User: The target is VirK protein from Legionella: MKKTVLSLMAAAAFSVQAAELASFPEVADAVSHGQVLSFVWSVKNCVSEMPLPDVTTSIQPNAIMLIAGQLVTASDRHFTLNDPFLPGTPAFGYSKFELTADGKAALKITLMRAADYSKVKEYSIQCHLGNGLNIFTAG

The starting nanobody, numbered sequentially along its chain, is: QVQLQESGGGLVQAGGSLRLSCAVSGITINDYFMYWYRQAPGKQRELVAIILKKDRTIYADSAKGRFTISRDNTKNTVYLQMDNLKPEDTAVYYCNASRVGGDYWGQGTQVTVSS

In silico complex, binder last:
């Protein structure tokens, strides 16, 4: 009796996998329910006025908004010592993300000196949901 | 000066075909994501098709299997081949070039599909 119950309980303890949100309505729904989201940027699949490196980055933004059901915005600030434009100097990278209902995804990164927030460099890229930007729920 | 000029719209019978063109000057289309949108009277503008980097394409569900987006980088021109047209495809079709710092729209071309 106890063996069968224990086996079923162990089988039901599957770890939850991160689920990709492939459409704007899915992303908007996840934001409306307060889910923690991971934004994965595959920069080489995006467009910019600058050459784009082969970089993949994963960010869990600490502030996400759904505005008028048509715009998701997110932001993040990270600390770094190893930015190529400021090697060996403490810096903040401020990231602003914007996703519109048609799947256009914009990323703007502002590199600032940590000591006084003076701006060093800005990067801007355009990606698309499902191509250059993939969004996942936490698993 | 950036200019997007759509052409190739018109009146067509249901089941027919049209090919839209978007001739672009002032930017290089390969540096942008290129979009086709449409807007019927009294409705919100909706996405139809996208051509992304390395000619990867995405289609709205209403367009899949009937519409094909393509581009010719040597002519700096984007196309939308529309086959098996239906009355619900009646709309003004807009070409869009988009990236951060640049979002450009054409004036649109009318497509009318009679039943």
């Amino acid at each position: 009796m106890k063996k069968t119950v224990l086996s079923l309980m162990a089988a039901a303890a599957f770890s939850v996998q991160a689920a990709e949100l492939a459409s704007f309505p899915e992303v908007a729904d996840a934001v409306s329910h307060g889910q923690v989201l991971s934004f994965v940027w595959s920069v080489k699949n995006c467009v910019s006025e600058m050459p784009l490196p082969d970089v993949t980055t994963s960010i869990q933004p600490n502030a996400i908004m759904l505005i008028a059901g048509q715009l998701v915005t997110a932001s993040d600030r990270h600390f770094t010592l190893n930015d190529p434009f400021l090697p060996g100097t403490p810096a903040f990278g401020y990231s602003k993300f914007e996703l519109t209902a048609d799947g256009k995804a914009a990323l703007k990164i502002t590199l600032m000196r940590a000591a006084d927030y003076s701006k060093v460099k800005e990067y801007s890229i355009q990606c698309h949901l499902g191509n250059g930007l993939n969004i996942f729920t936490a698993g | 000066q950036v200019q997007l000029q759509e052409s190739g719209g018109g009146l067509v019978q249901a089941g027919g075909s049209l090919r839209l063109s978007c001739a672009v000057s002032g930017i290089t289309i390969n540096d942008y994501f290129m979009y086709w949108y449409r807007q019927a009277p009294g409705k919100q503008r909706e996405l139809v098709a996208i051509i992304l980097k390395k000619d990867r394409t995405i289609y709205a569900d209403s367009a899949k299997g009937r519409f094909t987006i393509s581009r010719d980088n040597t002519k700096n021109t984007v196309y939308l081949q529309m086959d098996n047209l239906k009355p619900e495809d009646t709309a003004v079709y807009y070409c869009n070039a988009s990236r951060v710092g640049g979002d450009y729209w054409g004036q649109g071309t009318q497509v009318t599909v009679s039943s």

Every structure and binding outcome here comes from prediction, with nothing measured.

The first trial is D103N. The binder's D103, in CDR3, forms a salt bridge with the target's K104. What happens without the charge?

Model: Predicted binding is unchanged, so the starting design remains the current lead. N103 has no lasting contact, and the binder's Y37 and K53 lose hydrogen bonds, while its R56 reaches the target's N131. The salt bridge appears dispensable here.

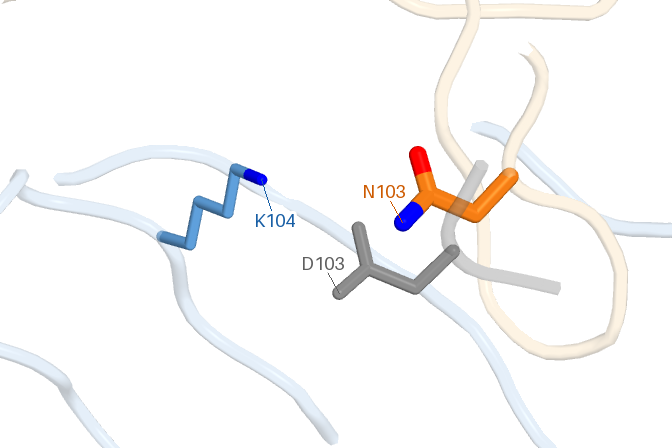
D103N beside the target's K104, with the old side chain gray, the new one orange and target residues blue. Dashes in these pictures mark polar contacts in a single prediction; the text follows the consensus of the predictions, so the two can differ.

User: What about R99Y? This CDR3 arginine lies against the target's S48, E49 and Q126.

Model: The variant is predicted to bind far more weakly, and no reliable bound structure emerges. Arginine's flexible reach and positive charge may suit the loop around the acidic E49, and tyrosine offers neither.

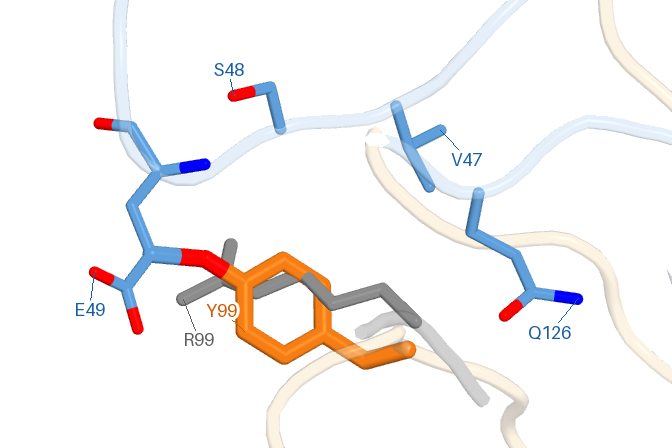
R99Y with the target's V47, S48, E49 and Q126.

User: In CDR1, D31 only grazes the target's V47. How does D31S fare?

Model: It is predicted to be beneficial and gives a new current lead. S31 also just grazes V47, so the contacts don't explain the gain.

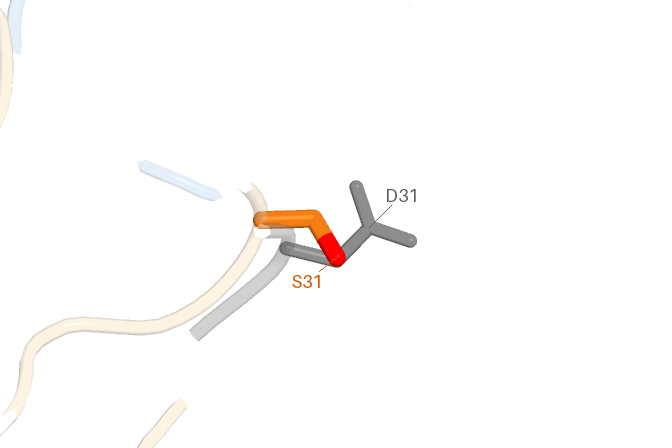
D31S, with no target residue near enough to draw.

User: D103E lengthens the binder's acid that pairs with the target's K104. What does that do?

Model: Predicted binding is reduced. The salt bridge survives and the binder's R99 gains a hydrogen bond to the target's S48 backbone, but Y35 loses its bond to the target's H128 and Y37 leaves the target's D102. Since asparagine is tolerated, length may matter more than charge here.

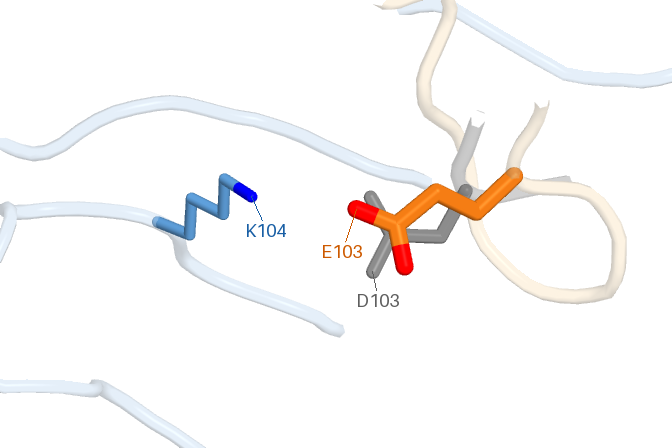
D103E with the target's K104.

User: L52, in CDR2, rests on the target's H128 and N131. What about L52S?

Model: This variant is predicted to bind more weakly. The nanobody takes a different pose, with S52 against the target's V47. Leucine's nonpolar bulk probably helps seat CDR2.

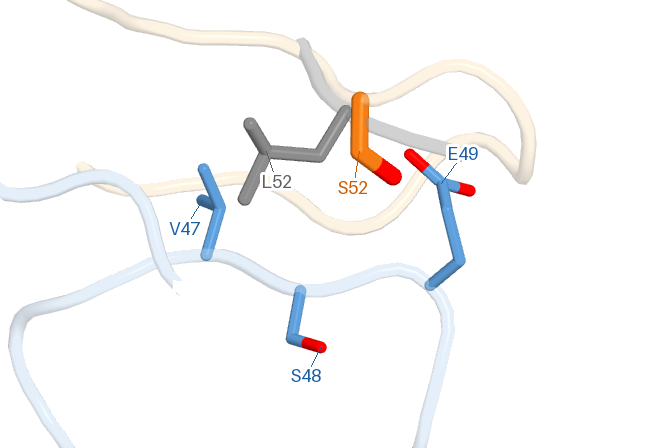
L52S with the target's V47, S48 and E49, the old binder laid onto the new pose.

User: Next is I58K+V100F. In CDR2, I58 brushes the target's H128, L129 and N131. In CDR3, V100 sits against its A106, S124, I125 and Q126, with a backbone hydrogen bond to Q126.

Model: The pair is predicted to be neutral and is not kept. K58 hydrogen-bonds to the target's L129 backbone, while F100 extends to its K108 and preserves the backbone bond. There seems to be room for a ring, though the two swaps could offset each other.

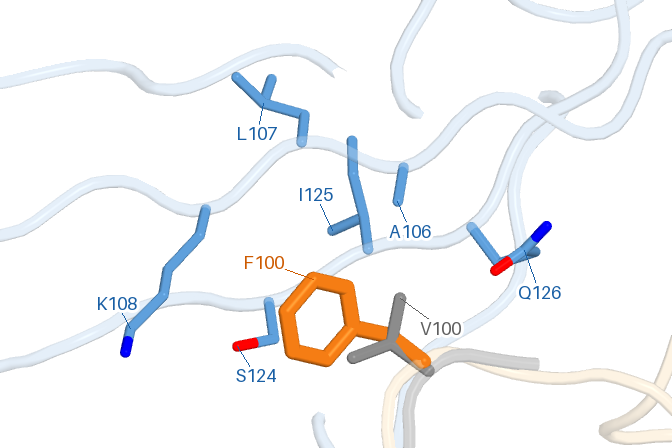
V100F with the target's A106, K108, S124, I125 and Q126.

User: And L52K, replacing the leucine that meets the target's H128 and N131?

Model: Predicted binding is sharply reduced, with no dependable placement for the nanobody. Together with serine, this suggests the site prefers a nonpolar side chain, and a charge may be especially costly to bury.

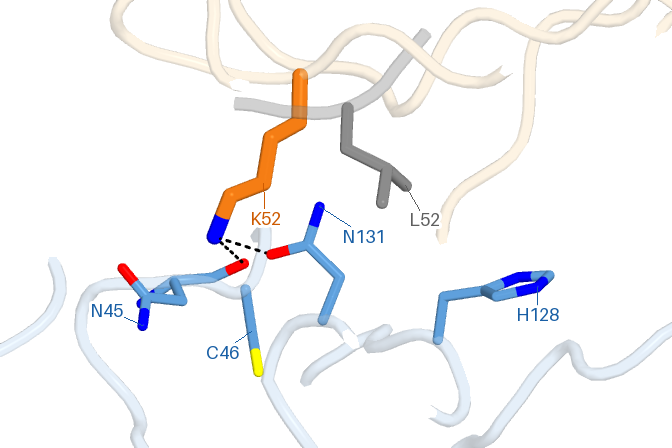
L52K with the target's N45, C46, H128 and N131.

User: The binder's K53, in CDR2, hydrogen-bonds to the backbone of the target's K44 and C46 and lies along N45 and C46. What does K53S do?

Model: It is predicted to be harmful. S53 makes one hydrogen bond, to the target's N45 backbone, and the binder's Y35 loses its bond to the target's H128. Serine is probably too short to replace lysine's reach.

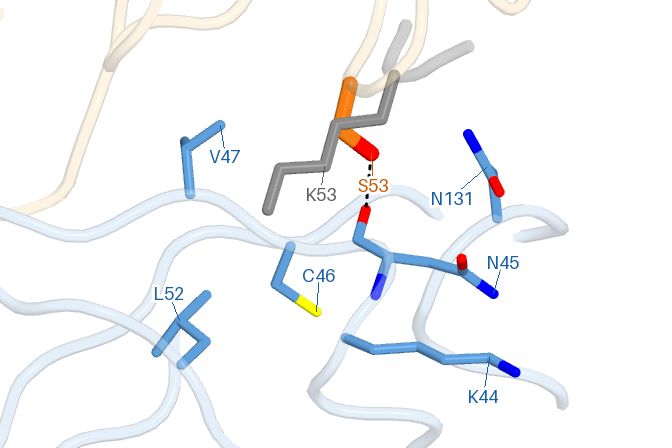
K53S with the target's K44, N45, C46 and V47.

User: In the current lead, R99 contacts the target's V47, S48 and E49. How about R99A?

Model: The swap is predicted to be strongly deleterious, and the binding mode becomes uncertain. Alanine is unlikely to clash, so the loss of arginine itself probably matters, as it may with tyrosine.

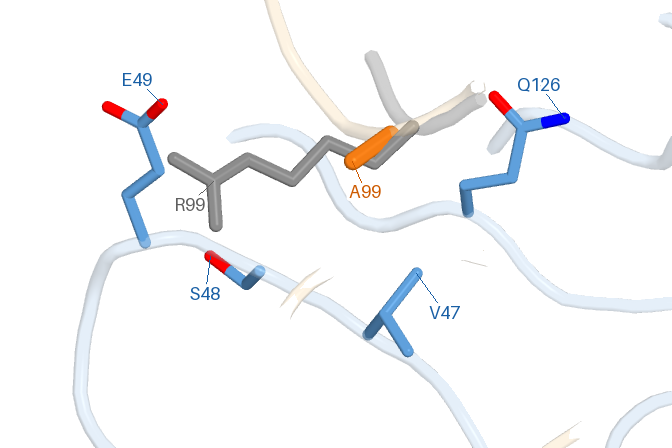
R99A with the target's V47, S48, E49 and Q126.

User: K53Y puts a ring where the binder's lysine bonds to the target's K44 and C46 backbone. What follows?

Model: The variant is predicted to bind much more weakly, with no trustworthy complex to inspect. Neither a small nor a bulky hydroxyl side chain substitutes, suggesting that this backbone stretch suits a slender, charged hydrogen-bond donor.

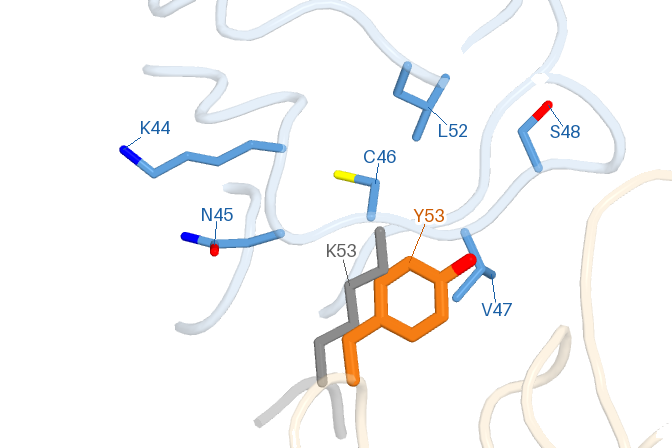
K53Y with the target's K44, N45, C46 and V47.

User: F33, in CDR1, touches the target's C46, V47, Q126, C127 and H128. What about F33L?

Model: Predicted binding is improved, and this becomes the current lead, with D31S retained. L33 touches only V47, Q126 and C127, and the binder's V100 loses contact with the target's I125. Leucine may fit more comfortably than a rigid ring, though the contacts alone don't show why.

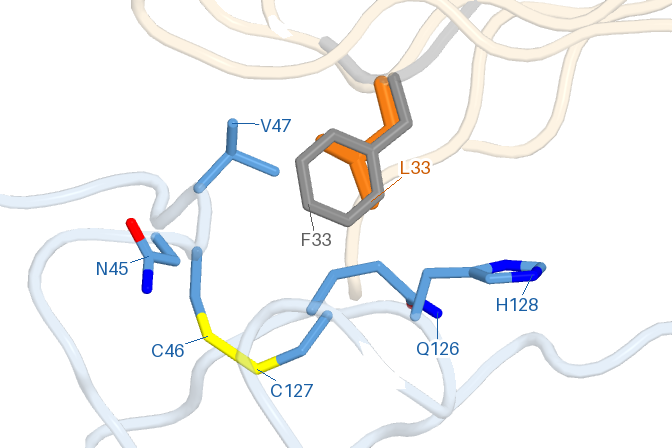
F33L with the target's C46, V47, Q126, C127 and H128.

User: Now I50Q+L52T, both in CDR2. I50 leans on the target's H128, and L52 on its N131.

Model: Together they are predicted to be very harmful, and the nanobody finds no convincing position. Making both residues polar may spoil a nonpolar patch. That fits the earlier swaps at 52, but neither change can be blamed alone.

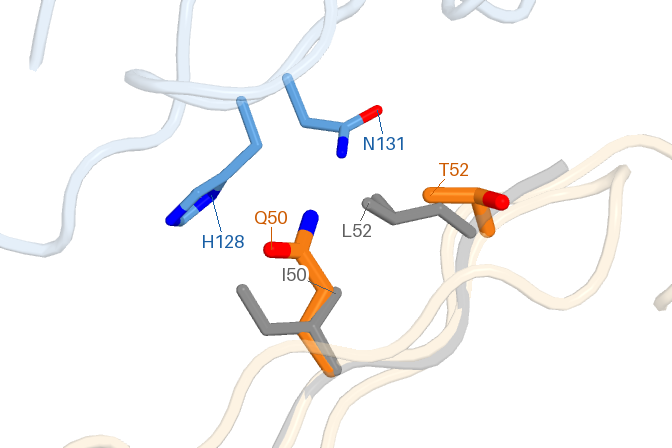
I50Q+L52T with the target's H128 and N131, the variant laid onto the earlier pose.

User: What about K54Y+I58T, also in CDR2? K54 has no stable contact, and I58 only skims the target's H128 and N131.

Model: This variant is predicted to bind more tightly and takes over as the current lead. Y54 lightly touches the target's K44 and N45, and T58 hydrogen-bonds to its N131, while the binder's K53 loses some packing against C46 and V47. The new bond is a plausible contributor, but the swaps are not tested separately.

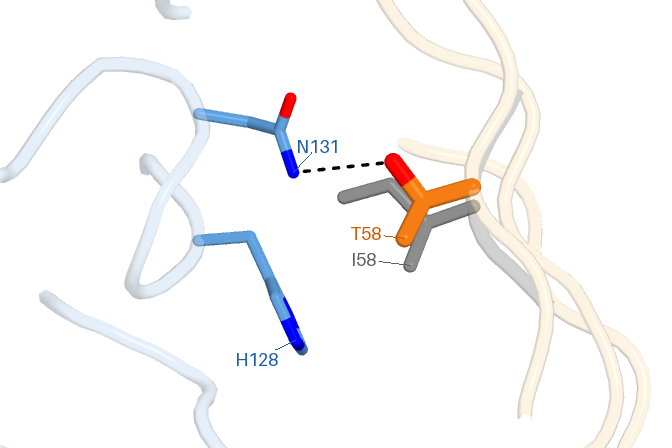
I58T with the target's H128 and N131.

User: Next comes Y35P+L52E. Y35, in CDR1, touches the target's K104 and H128 and hydrogen-bonds to H128. L52 rests on the target's N131.

Model: Predicted binding is greatly reduced, leaving no credible docked arrangement. Proline removes the ring and hydroxyl and may distort the binder's strand, while glutamate puts a charge where leucine seems preferred. Either or both could be responsible.

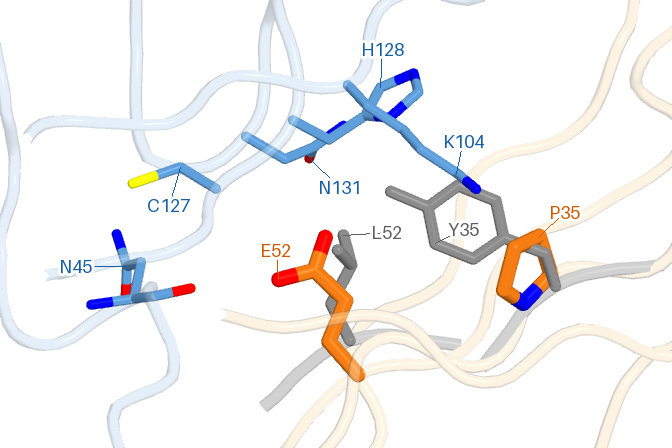
Y35P+L52E with the target's K104, H128 and N131, the variant laid onto the earlier pose.

User: S98, in CDR3, sits against the target's K104. How does S98Y do?

Model: It is predicted to be highly deleterious. Y98 touches both K104 and Q126 of the target, and the binder's T58 and R99 add some packing. However, Y37 and K53 lose their hydrogen bonds to the target's D102 and C46, and R99 leaves V47. The ring may crowd the interface out of alignment.

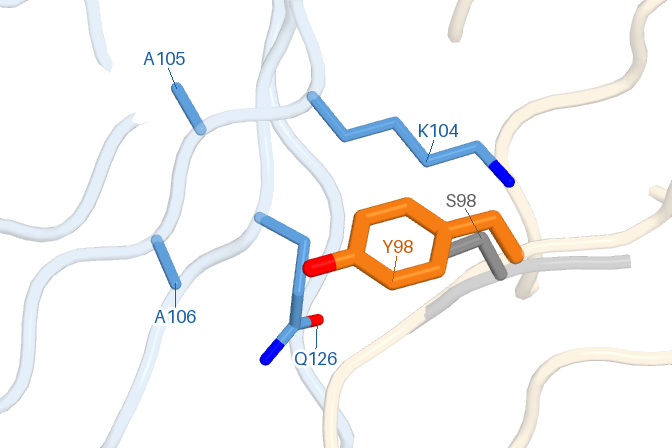
S98Y with the target's K104, A105, A106 and Q126.

User: And R99D, reversing the charge of the binder residue that lies along the target's V47, S48 and E49?

Model: The variant is predicted to bind far more weakly and has no well-defined pose. Aspartate could repel E49, but uncharged replacements also fare badly, so arginine's length and positive charge probably both count.

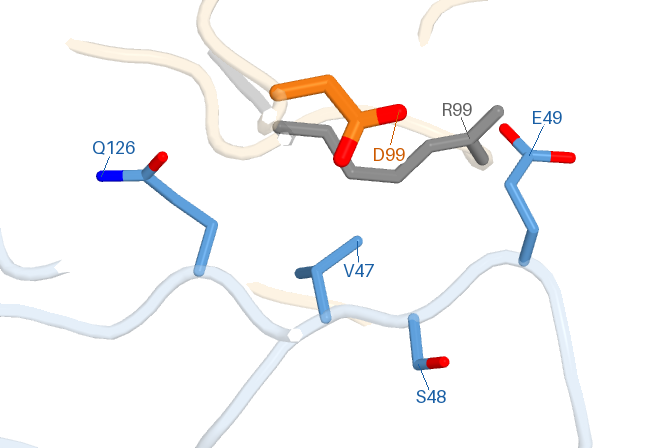
R99D with the target's V47, S48, E49 and Q126.

User: Which design comes out best?

Model: The one carrying D31S+F33L+K54Y+I58T. It is predicted to bind far more tightly than the start, and its interface is modelled with confidence.

Its sequence is: QVQLQESGGGLVQAGGSLRLSCAVSGITINSYLMYWYRQAPGKQRELVAIILKYDRTTYADSAKGRFTISRDNTKNTVYLQMDNLKPEDTAVYYCNASRVGGDYWGQGTQVTVSS

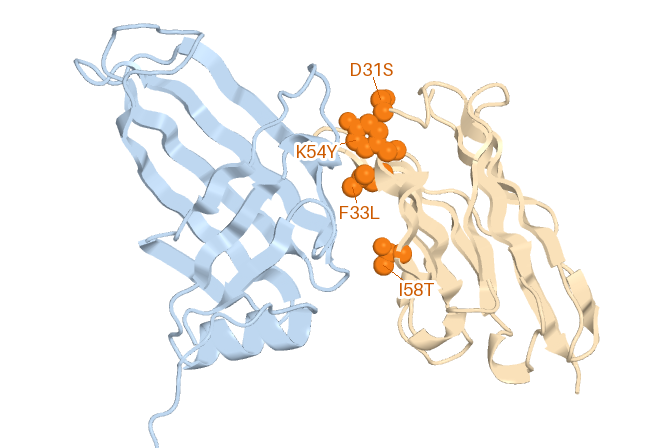
The whole final complex, with the target pale blue, the binder pale orange and the side chains that differ from the start as orange spheres.

User: What does this target want from a binder?

Model: The predictions favor long, positive side chains facing the target's stretch from K44 to E49: the binder's R99 along V47 to E49, and its K53 at the C46 backbone. They also favor leucine at binder position 52, against the target's N131, and leucine over phenylalanine at 33, against its V47, Q126 and C127. Serine is preferred to aspartate at 31, and Y54 and T58 are favored as a pair.

The binder's Y35 and I50 meet the target's H128, its Y37 bonds to D102, and its V100 makes a backbone bond to Q126, though none is swapped alone. The target's K104 is met by the binder's N96, S98 and D103, where the predictions favor a small residue at 98 and aspartate or asparagine at 103.

They argue against replacing R99 or K53, making 52 polar or charged, putting a ring at 98 and lengthening the acid at 103. Extra contacts alone are a poor guide, since a larger side chain can touch more of the target and still reduce predicted binding.